# Tuning a nanobody against a Ditylenchus glutathione transferase

The target is a glutathione transferase from Ditylenchus, possibly a single domain of it.

Target sequence: MRARTGLAGKDDWEQAKVDEFADFHKDVQSKFHDFIFPADMAKSPEMASGAMKVAEEMFPYYERQLNTSADSGLLFPSITWADFAVADFFETIQQAYPIMWAGFPKLEEYRNKVHSLPQLSGYLHQRKVTPN

Starting nanobody, numbered sequentially and not by an antibody scheme: DVQLQASGGGSVQAGGSLRLSCVASQNLPESAILGWYRQVPGSQRERVALIHRQQIVYAGSVEGRFTISRDNAKNSIYLQMNNLKPEDSAVYYCRAESKKVYWGQGTQVTVSS

Computed backbone of the complex, before any changes:
Amino acid sequence: MRARTGLAGKDDWEQAKVDEFADFHKDVQSKFHDFIFPADMAKSPEMASGAMKVAEEMFPYYERQLNTSADSGLLFPSITWADFAVADFFETIQQAYPIMWAGFPKLEEYRNKVHSLPQLSGYLHQRKVTPN
Amino acid sequence: DVQLQASGGGSVQAGGSLRLSCVASQNLPESAILGWYRQVPGSQRERVALIHRQQIVYAGSVEGRFTISRDNAKNSIYLQMNNLKPEDSAVYYCRAESKKVYWGQGTQVTVSS
Repeated sequence: MRARTGLAGKDDWEQAKVDEFADFHKDVQSKFHDFIFPADMAKSPEMASGAMKVAEEMFPYYERQLNTSADSGLLFPSITWADFAVADFFETIQQAYPIMWAGFPKLEEYRNKVHSLPQLSGYLHQRKVTPN
Repeated sequence: DVQLQASGGGSVQAGGSLRLSCVASQNLPESAILGWYRQVPGSQRERVALIHRQQIVYAGSVEGRFTISRDNAKNSIYLQMNNLKPEDSAVYYCRAESKKVYWGQGTQVTVSS
């Protein structure tokens, strides 16, 4: 929850929806964990295939969320911390499995959009705590 | 624009092998994502195999039986299909993604018991 930075959502309803979506995002991160970490791990074809299967199962929900807020091009009508958390995770996916975006060009475009936003530097500074 | 010509389909008995080829009309950049999809009537196309540089992904149903490869000198993508099963019967489409997504016209694979 990022209410103090103005990135939690514009009202109580949107903030609640962002928190609910964050639970989904955590589940996705958990399912990807062993395909990505440790970061220097060799990525076998079996691992890449497993990661792609998780993406095919879970990534359509990100696309549906983007479709509900199509006017903004973000996960919600307002820019929220969820955009930065998801885009940061998608960058981790890009570094490990660039092949992943073959089925998800809208998510790749979304990642690039969020990474160009001026608010990102503030979020990354606040989020950075420990090395992996 | 890039045109993709798929070939190598045919009829084979279960347990047999086929090799699909896909030739691009011009050079594809090394950064392109290349692959094969398949479709049975009434269903969506499904991913079979993708290759991007050194990274390869297979559908679980074909892992260990199919091998994708790329020959940059020939602008070609291949799918070696071994130990074929009746459920592998489909139209197989090659796909190339660079700035745009390009599809081949498809080649029919039919595996009989």

All structures and outcomes here are computed rather than measured, with the effect of each change inferred from the modelled interface.

## L50F

The binder's L50, in CDR2, rests against the target's I99. Could you tell whether L50F improves predicted affinity?

No, predicted affinity drops. The candidate has no reliable pose, so its contacts are unknown. Phenylalanine keeps the site hydrophobic, but its flat ring may fit poorly where leucine sat.

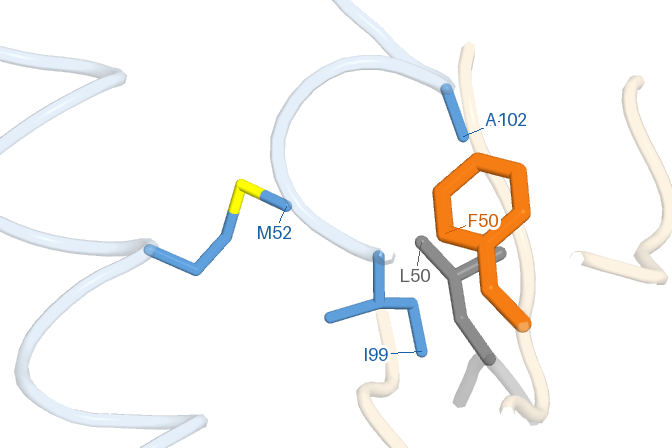
L50F with target M52, I99 and A102, showing the old side chain in gray, the new one in orange and the target's residues in blue. Here and below, any dashes link polar atoms that lie close in one sampled model; a bond that most other predictions lack is treated as absent in the text.

## L50I

Isoleucine is the same size as the leucine that meets target I99. How does predicted affinity respond to L50I?

It falls, and the binder again cannot be placed with confidence. Isoleucine branches closer to the backbone, which suggests that this site depends on shape as well as hydrophobicity.

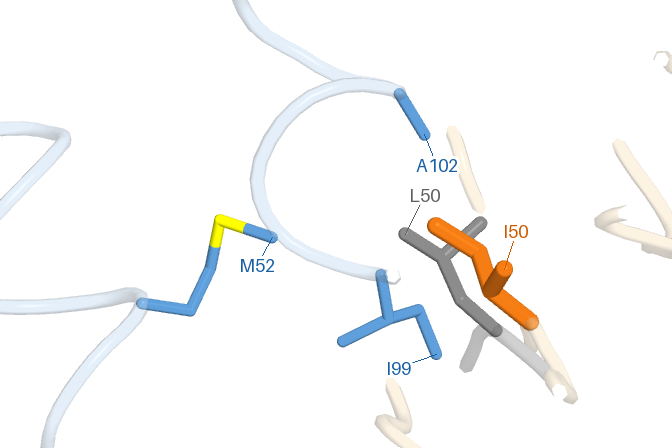
L50I with target M52, I99 and A102.

## I33V

The binder's I33, in CDR1, also leans on target I99. True or false: the I33V candidate and the parent sequence are predicted to bind about equally?

False; the candidate is predicted to bind worse, and its pose is uncertain. Valine lacks one of isoleucine's carbons, so it may fill the space beside I99 less well.

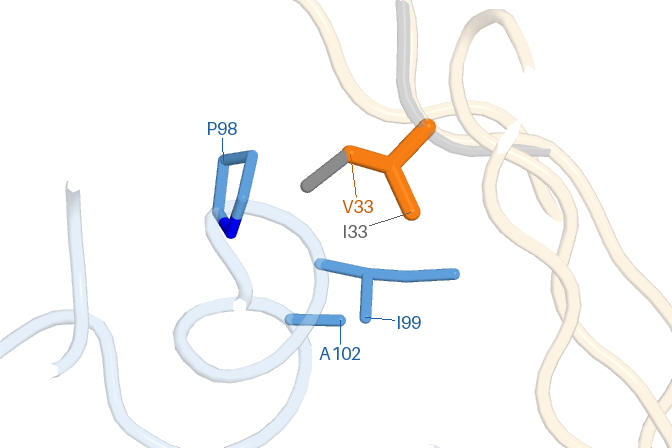
I33V, laid onto the parent's pose, with target P98, I99 and A102.

## R95E

The binder's R95, in CDR3, only grazes target A102. Is R95E tolerated without loss of predicted affinity?

No, predicted affinity is lost, and no dependable pose emerges. So light a contact hardly explains this, though the new negative charge may be unwelcome with the binder's E97 and the target's E108 already close together.

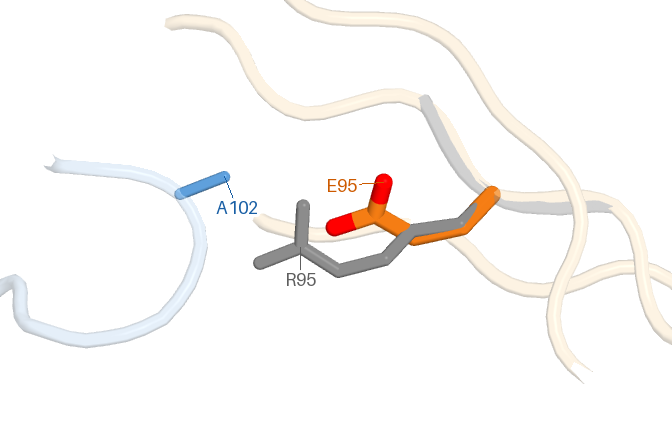
R95E, laid onto the parent's pose, with target A102.

## Q55M

The binder's Q55, in CDR2, hydrogen-bonds to the backbone of target A96 and lies against target Y97 and I99. Does Q55M reduce predicted binding?

Yes, predicted binding is reduced, and the pose is unsettled. Methionine has similar reach but lacks glutamine's amide, so the likely cost is the hydrogen bond.

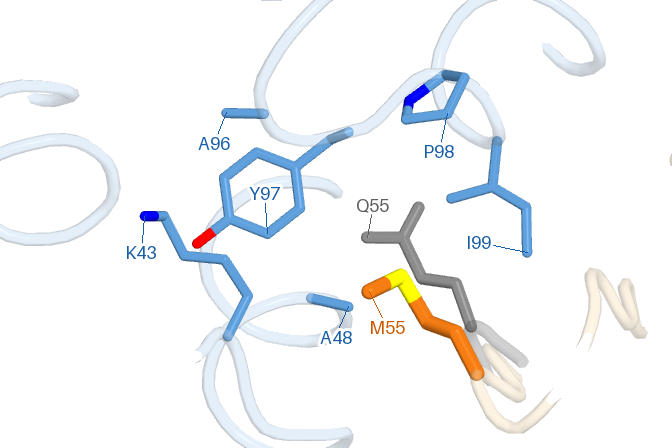
Q55M with nearby target residues, including A96, Y97 and I99.

## K99S

The binder's K99, in CDR3, has no lasting contact with the target. Would you expect K99S to improve affinity?

No, predicted affinity is steady, and the parent sequence is kept. Serine makes no consistent contact either, so the length and charge of this side chain appear to matter little.

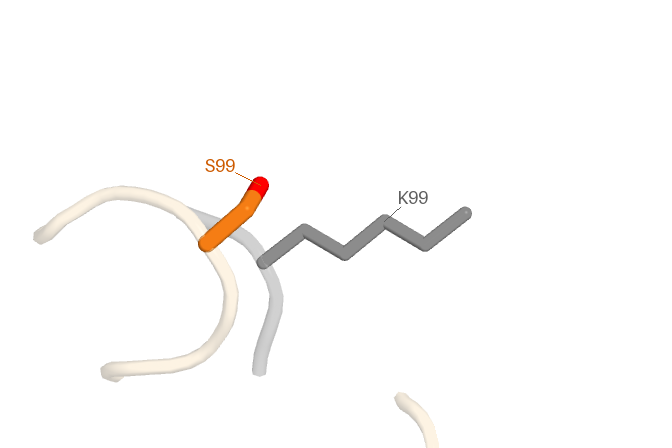
K99S, with no target residue near enough to draw.

## E97K

The binder's E97, in CDR3, sits near another negative charge, the target's E108. What happens to predicted affinity with E97K?

It rises, and this candidate becomes the parent sequence. The binder's K97 forms a salt bridge with target E108 and lies against target W101 and P105. The gain probably comes from turning repulsion into attraction, helped by lysine's hydrocarbon stem resting on nonpolar rings.

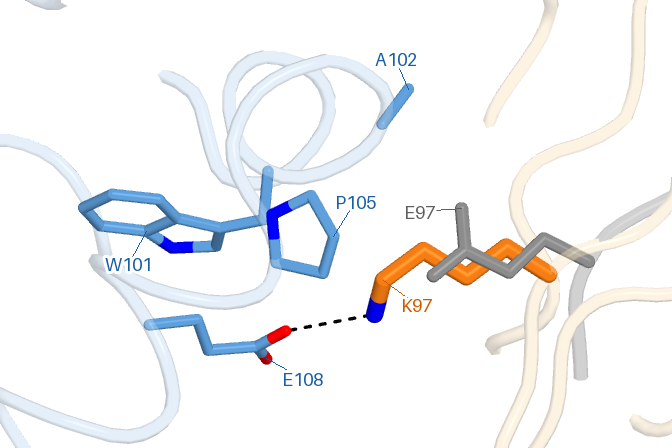
E97K with target W101, A102, P105 and E108.

## E30I

The binder's E30, in CDR1, makes no regular contact with the target. Is it true that the E30I candidate and the parent sequence are predicted to bind about equally?

True, the two are predicted to bind about equally, and the change is not carried forward. Isoleucine finds no steady partner either, presumably leaving its hydrophobic surface nothing on the target to cover.

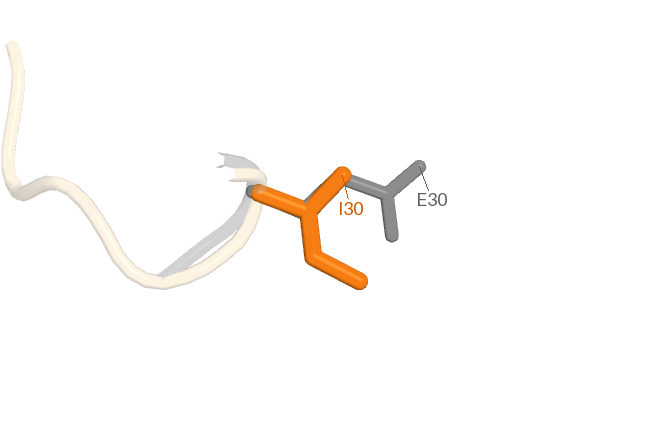
E30I, with no target residue within drawing range.

## L50M

In the present parent sequence, the binder's L50 touches both I99 and A102 of the target. Can it accept the change L50M without losing predicted affinity?

No, the predicted loss is large, and the candidate has no trustworthy pose. Methionine is flexible and unbranched, so it may not reproduce the fit of leucine's forked tip.

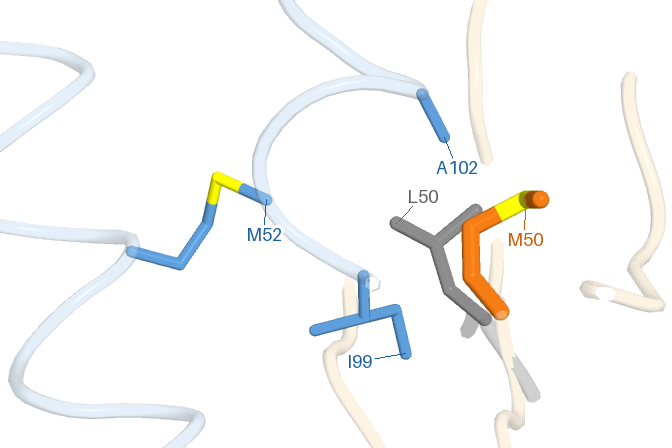
L50M with target M52, I99 and A102.

## L50V

Valine offers a smaller side chain at the same contact with target I99 and A102. Does L50V weaken predicted binding?

Yes, predicted binding weakens sharply, with no convincing placement of the binder. Valine may simply be too short. Since larger, smaller and similarly sized hydrophobic residues all fare worse, the site seems to need leucine's particular shape.

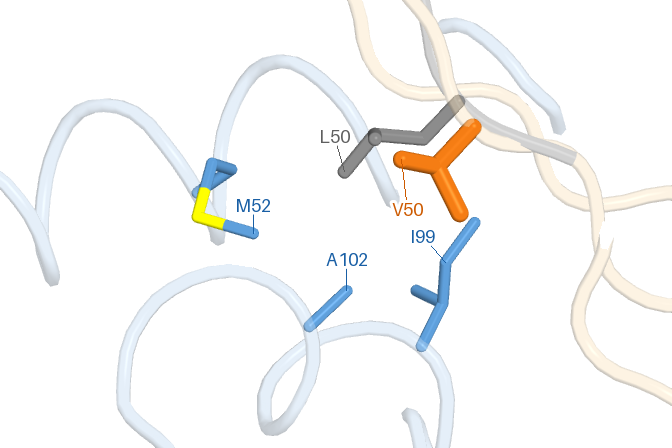
L50V with target M52, I99 and A102.

## I33L

The binder's I33 now meets target A102 as well as I99. Can you say whether I33L improves predicted affinity?

No, predicted affinity drops steeply, and the pose is in doubt. Leucine keeps the volume but moves the branch, whereas valine kept the branch but lost volume. The site appears to need both features of isoleucine.

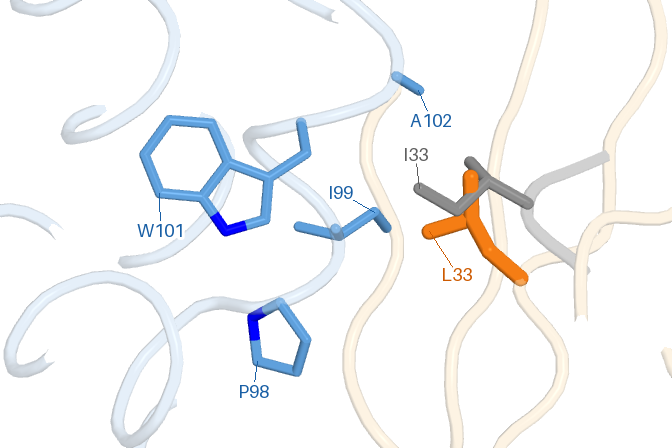
I33L with target P98, I99, W101 and A102.

## Q55I

The binder's Q55 still bonds to the backbone of target A96 while touching target Y97 and I99. How would you describe the effect of Q55I on predicted affinity?

Predicted affinity falls a long way, and no reliable pose is found. Like methionine, isoleucine cannot donate a side-chain hydrogen bond. Together the two candidates suggest that hydrophobic contact cannot replace the polar link.

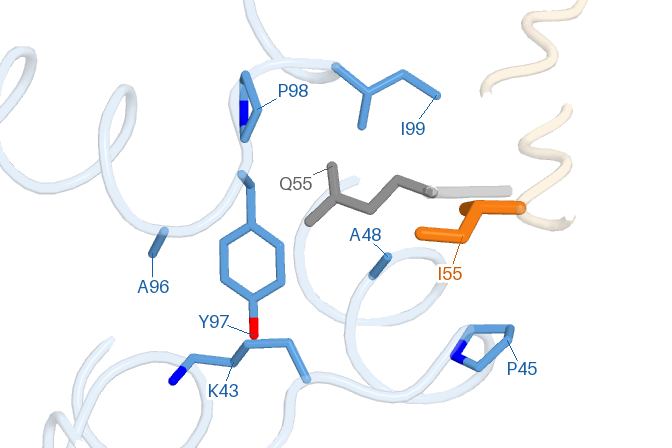
Q55I with surrounding target residues, including A96, Y97 and I99.

## V101I

The binder's V101, in CDR3, has no persistent contact with the target. True or false: the V101I candidate is predicted to bind about as well as the parent sequence?

False; it is predicted to bind better, and it becomes the parent sequence, now carrying E97K/V101I. The new isoleucine has no persistent target contact either, so the contacts do not explain the gain. An effect on the shape of CDR3 is possible, but only a guess.

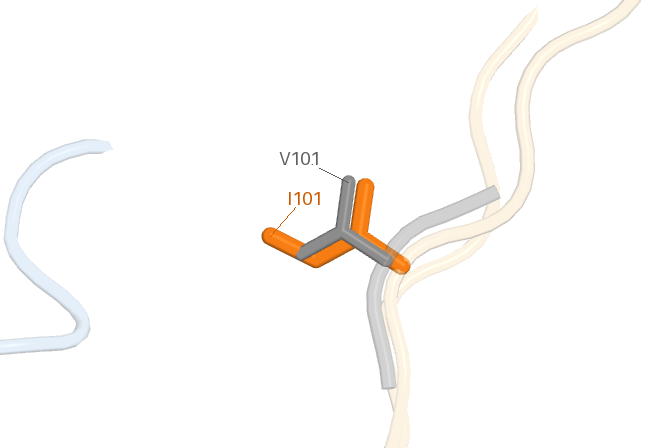
V101I, with no target residue close enough to appear.

## K97E

The binder's K97 pairs with target E108 and rests on target W101. Is K97E, which restores the starting residue, tolerated without loss of predicted affinity?

No, much of the predicted affinity is lost. Glutamate once more sits near the like charge of target E108, and a hydrogen bond from the binder's R95 to the backbone of target A102 disappears too. This supports the inference that charge matters here, and suggests that the lysine also helps a neighboring contact form.

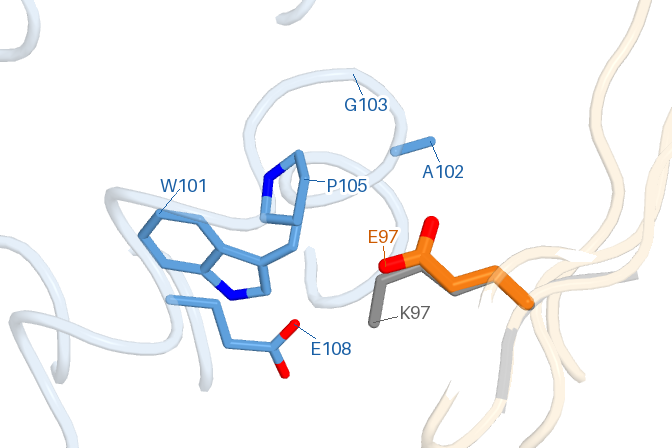
K97E with target W101, A102, G103, P105 and E108.

## I51S

The binder's I51, in CDR2, just brushes target I99. Does I51S lower predicted binding?

Yes, predicted binding is lower. Serine brushes target I99 much as isoleucine did, so the contacts offer no explanation. The larger hydrophobic side chain may support CDR2 from within the nanobody.

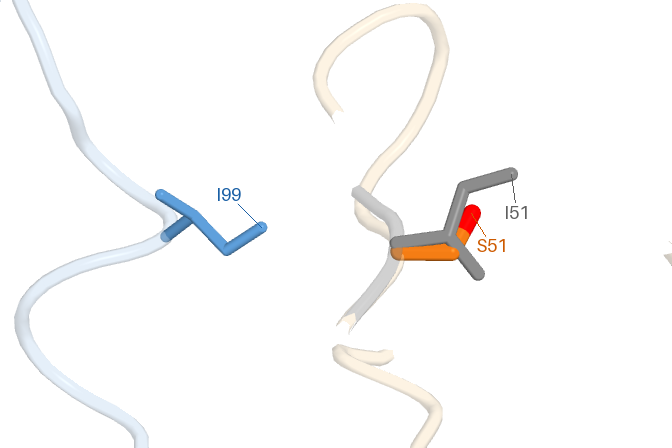
I51S with target I99.

## H52L

The binder's H52, in CDR2, lies against target P98 and I99. Do you think H52L improves predicted affinity?

Yes, predicted affinity improves, and the change is kept. Leucine touches the same two residues, and the binder's Q55 gains a hydrogen bond to the backbone of target I99. A nonpolar side chain probably suits proline and isoleucine better than histidine's polar ring does, and it may let Q55 settle closer.

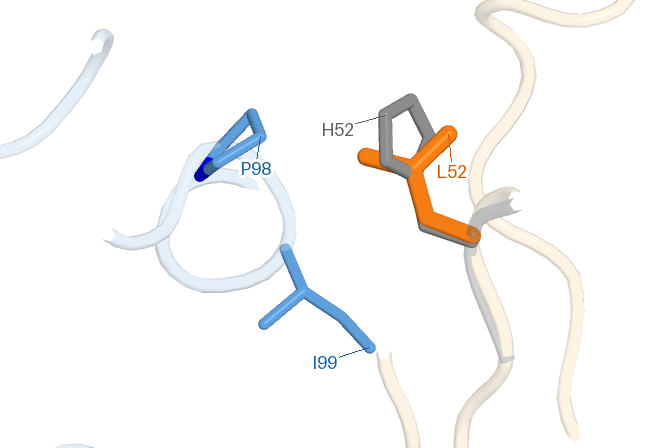
H52L with target P98 and I99.

## The E97K/V101I/H52L design

The best design carries these three changes. Its interface is modelled with confidence, and it is predicted to bind far better than the starting nanobody.

Final sequence: DVQLQASGGGSVQAGGSLRLSCVASQNLPESAILGWYRQVPGSQRERVALILRQQIVYAGSVEGRFTISRDNAKNSIYLQMNNLKPEDSAVYYCRAKSKKIYWGQGTQVTVSS

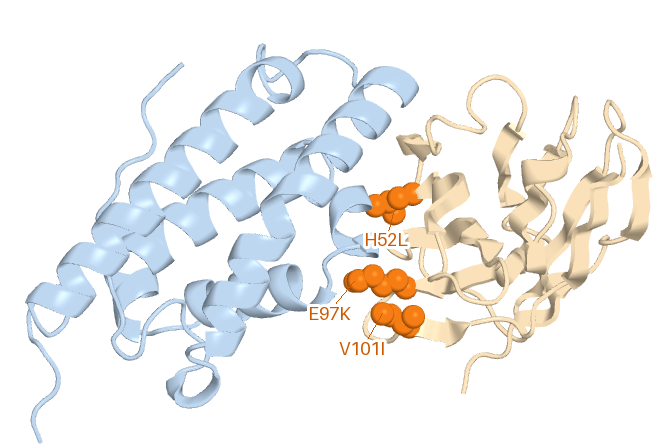
The whole final complex, with the target in pale blue, the binder in pale orange and the side chains that differ from the start as orange spheres.

## What this target wants from a binder

The predictions favor a closely fitted hydrophobic cluster around the target's I99 and its helical neighbors P98 and A102. On the binder, that means isoleucine at 33 and leucine at 50 and 52. Even conservative substitutions at 33 and 50 lower predicted affinity.

Around this cluster, the predictions favor polar side chains with specific partners. The binder's Q55 hydrogen-bonds to the backbone of target A96 and I99, its R95 bonds to the backbone of target A102, and its K97 pairs with target E108 while resting on target W101 and P105. They argue against hydrophobic replacements at binder position 55 and against glutamate at 95 or 97.

The modelled interface also includes the binder's framework R47, which touches target M52 and forms a salt bridge with target E56. Binder V57 lies against target A48, S49, M52 and I99, and the backbone of binder Y58 bonds to target S49. These positions are untested, as is the binder's E63, which sits near the like charge of target E46.

Finally, the predictions favor isoleucine over serine at binder position 51 and over valine at 101, although neither has much contact with the target. The changes tried at binder positions 30 and 99 make little predicted difference.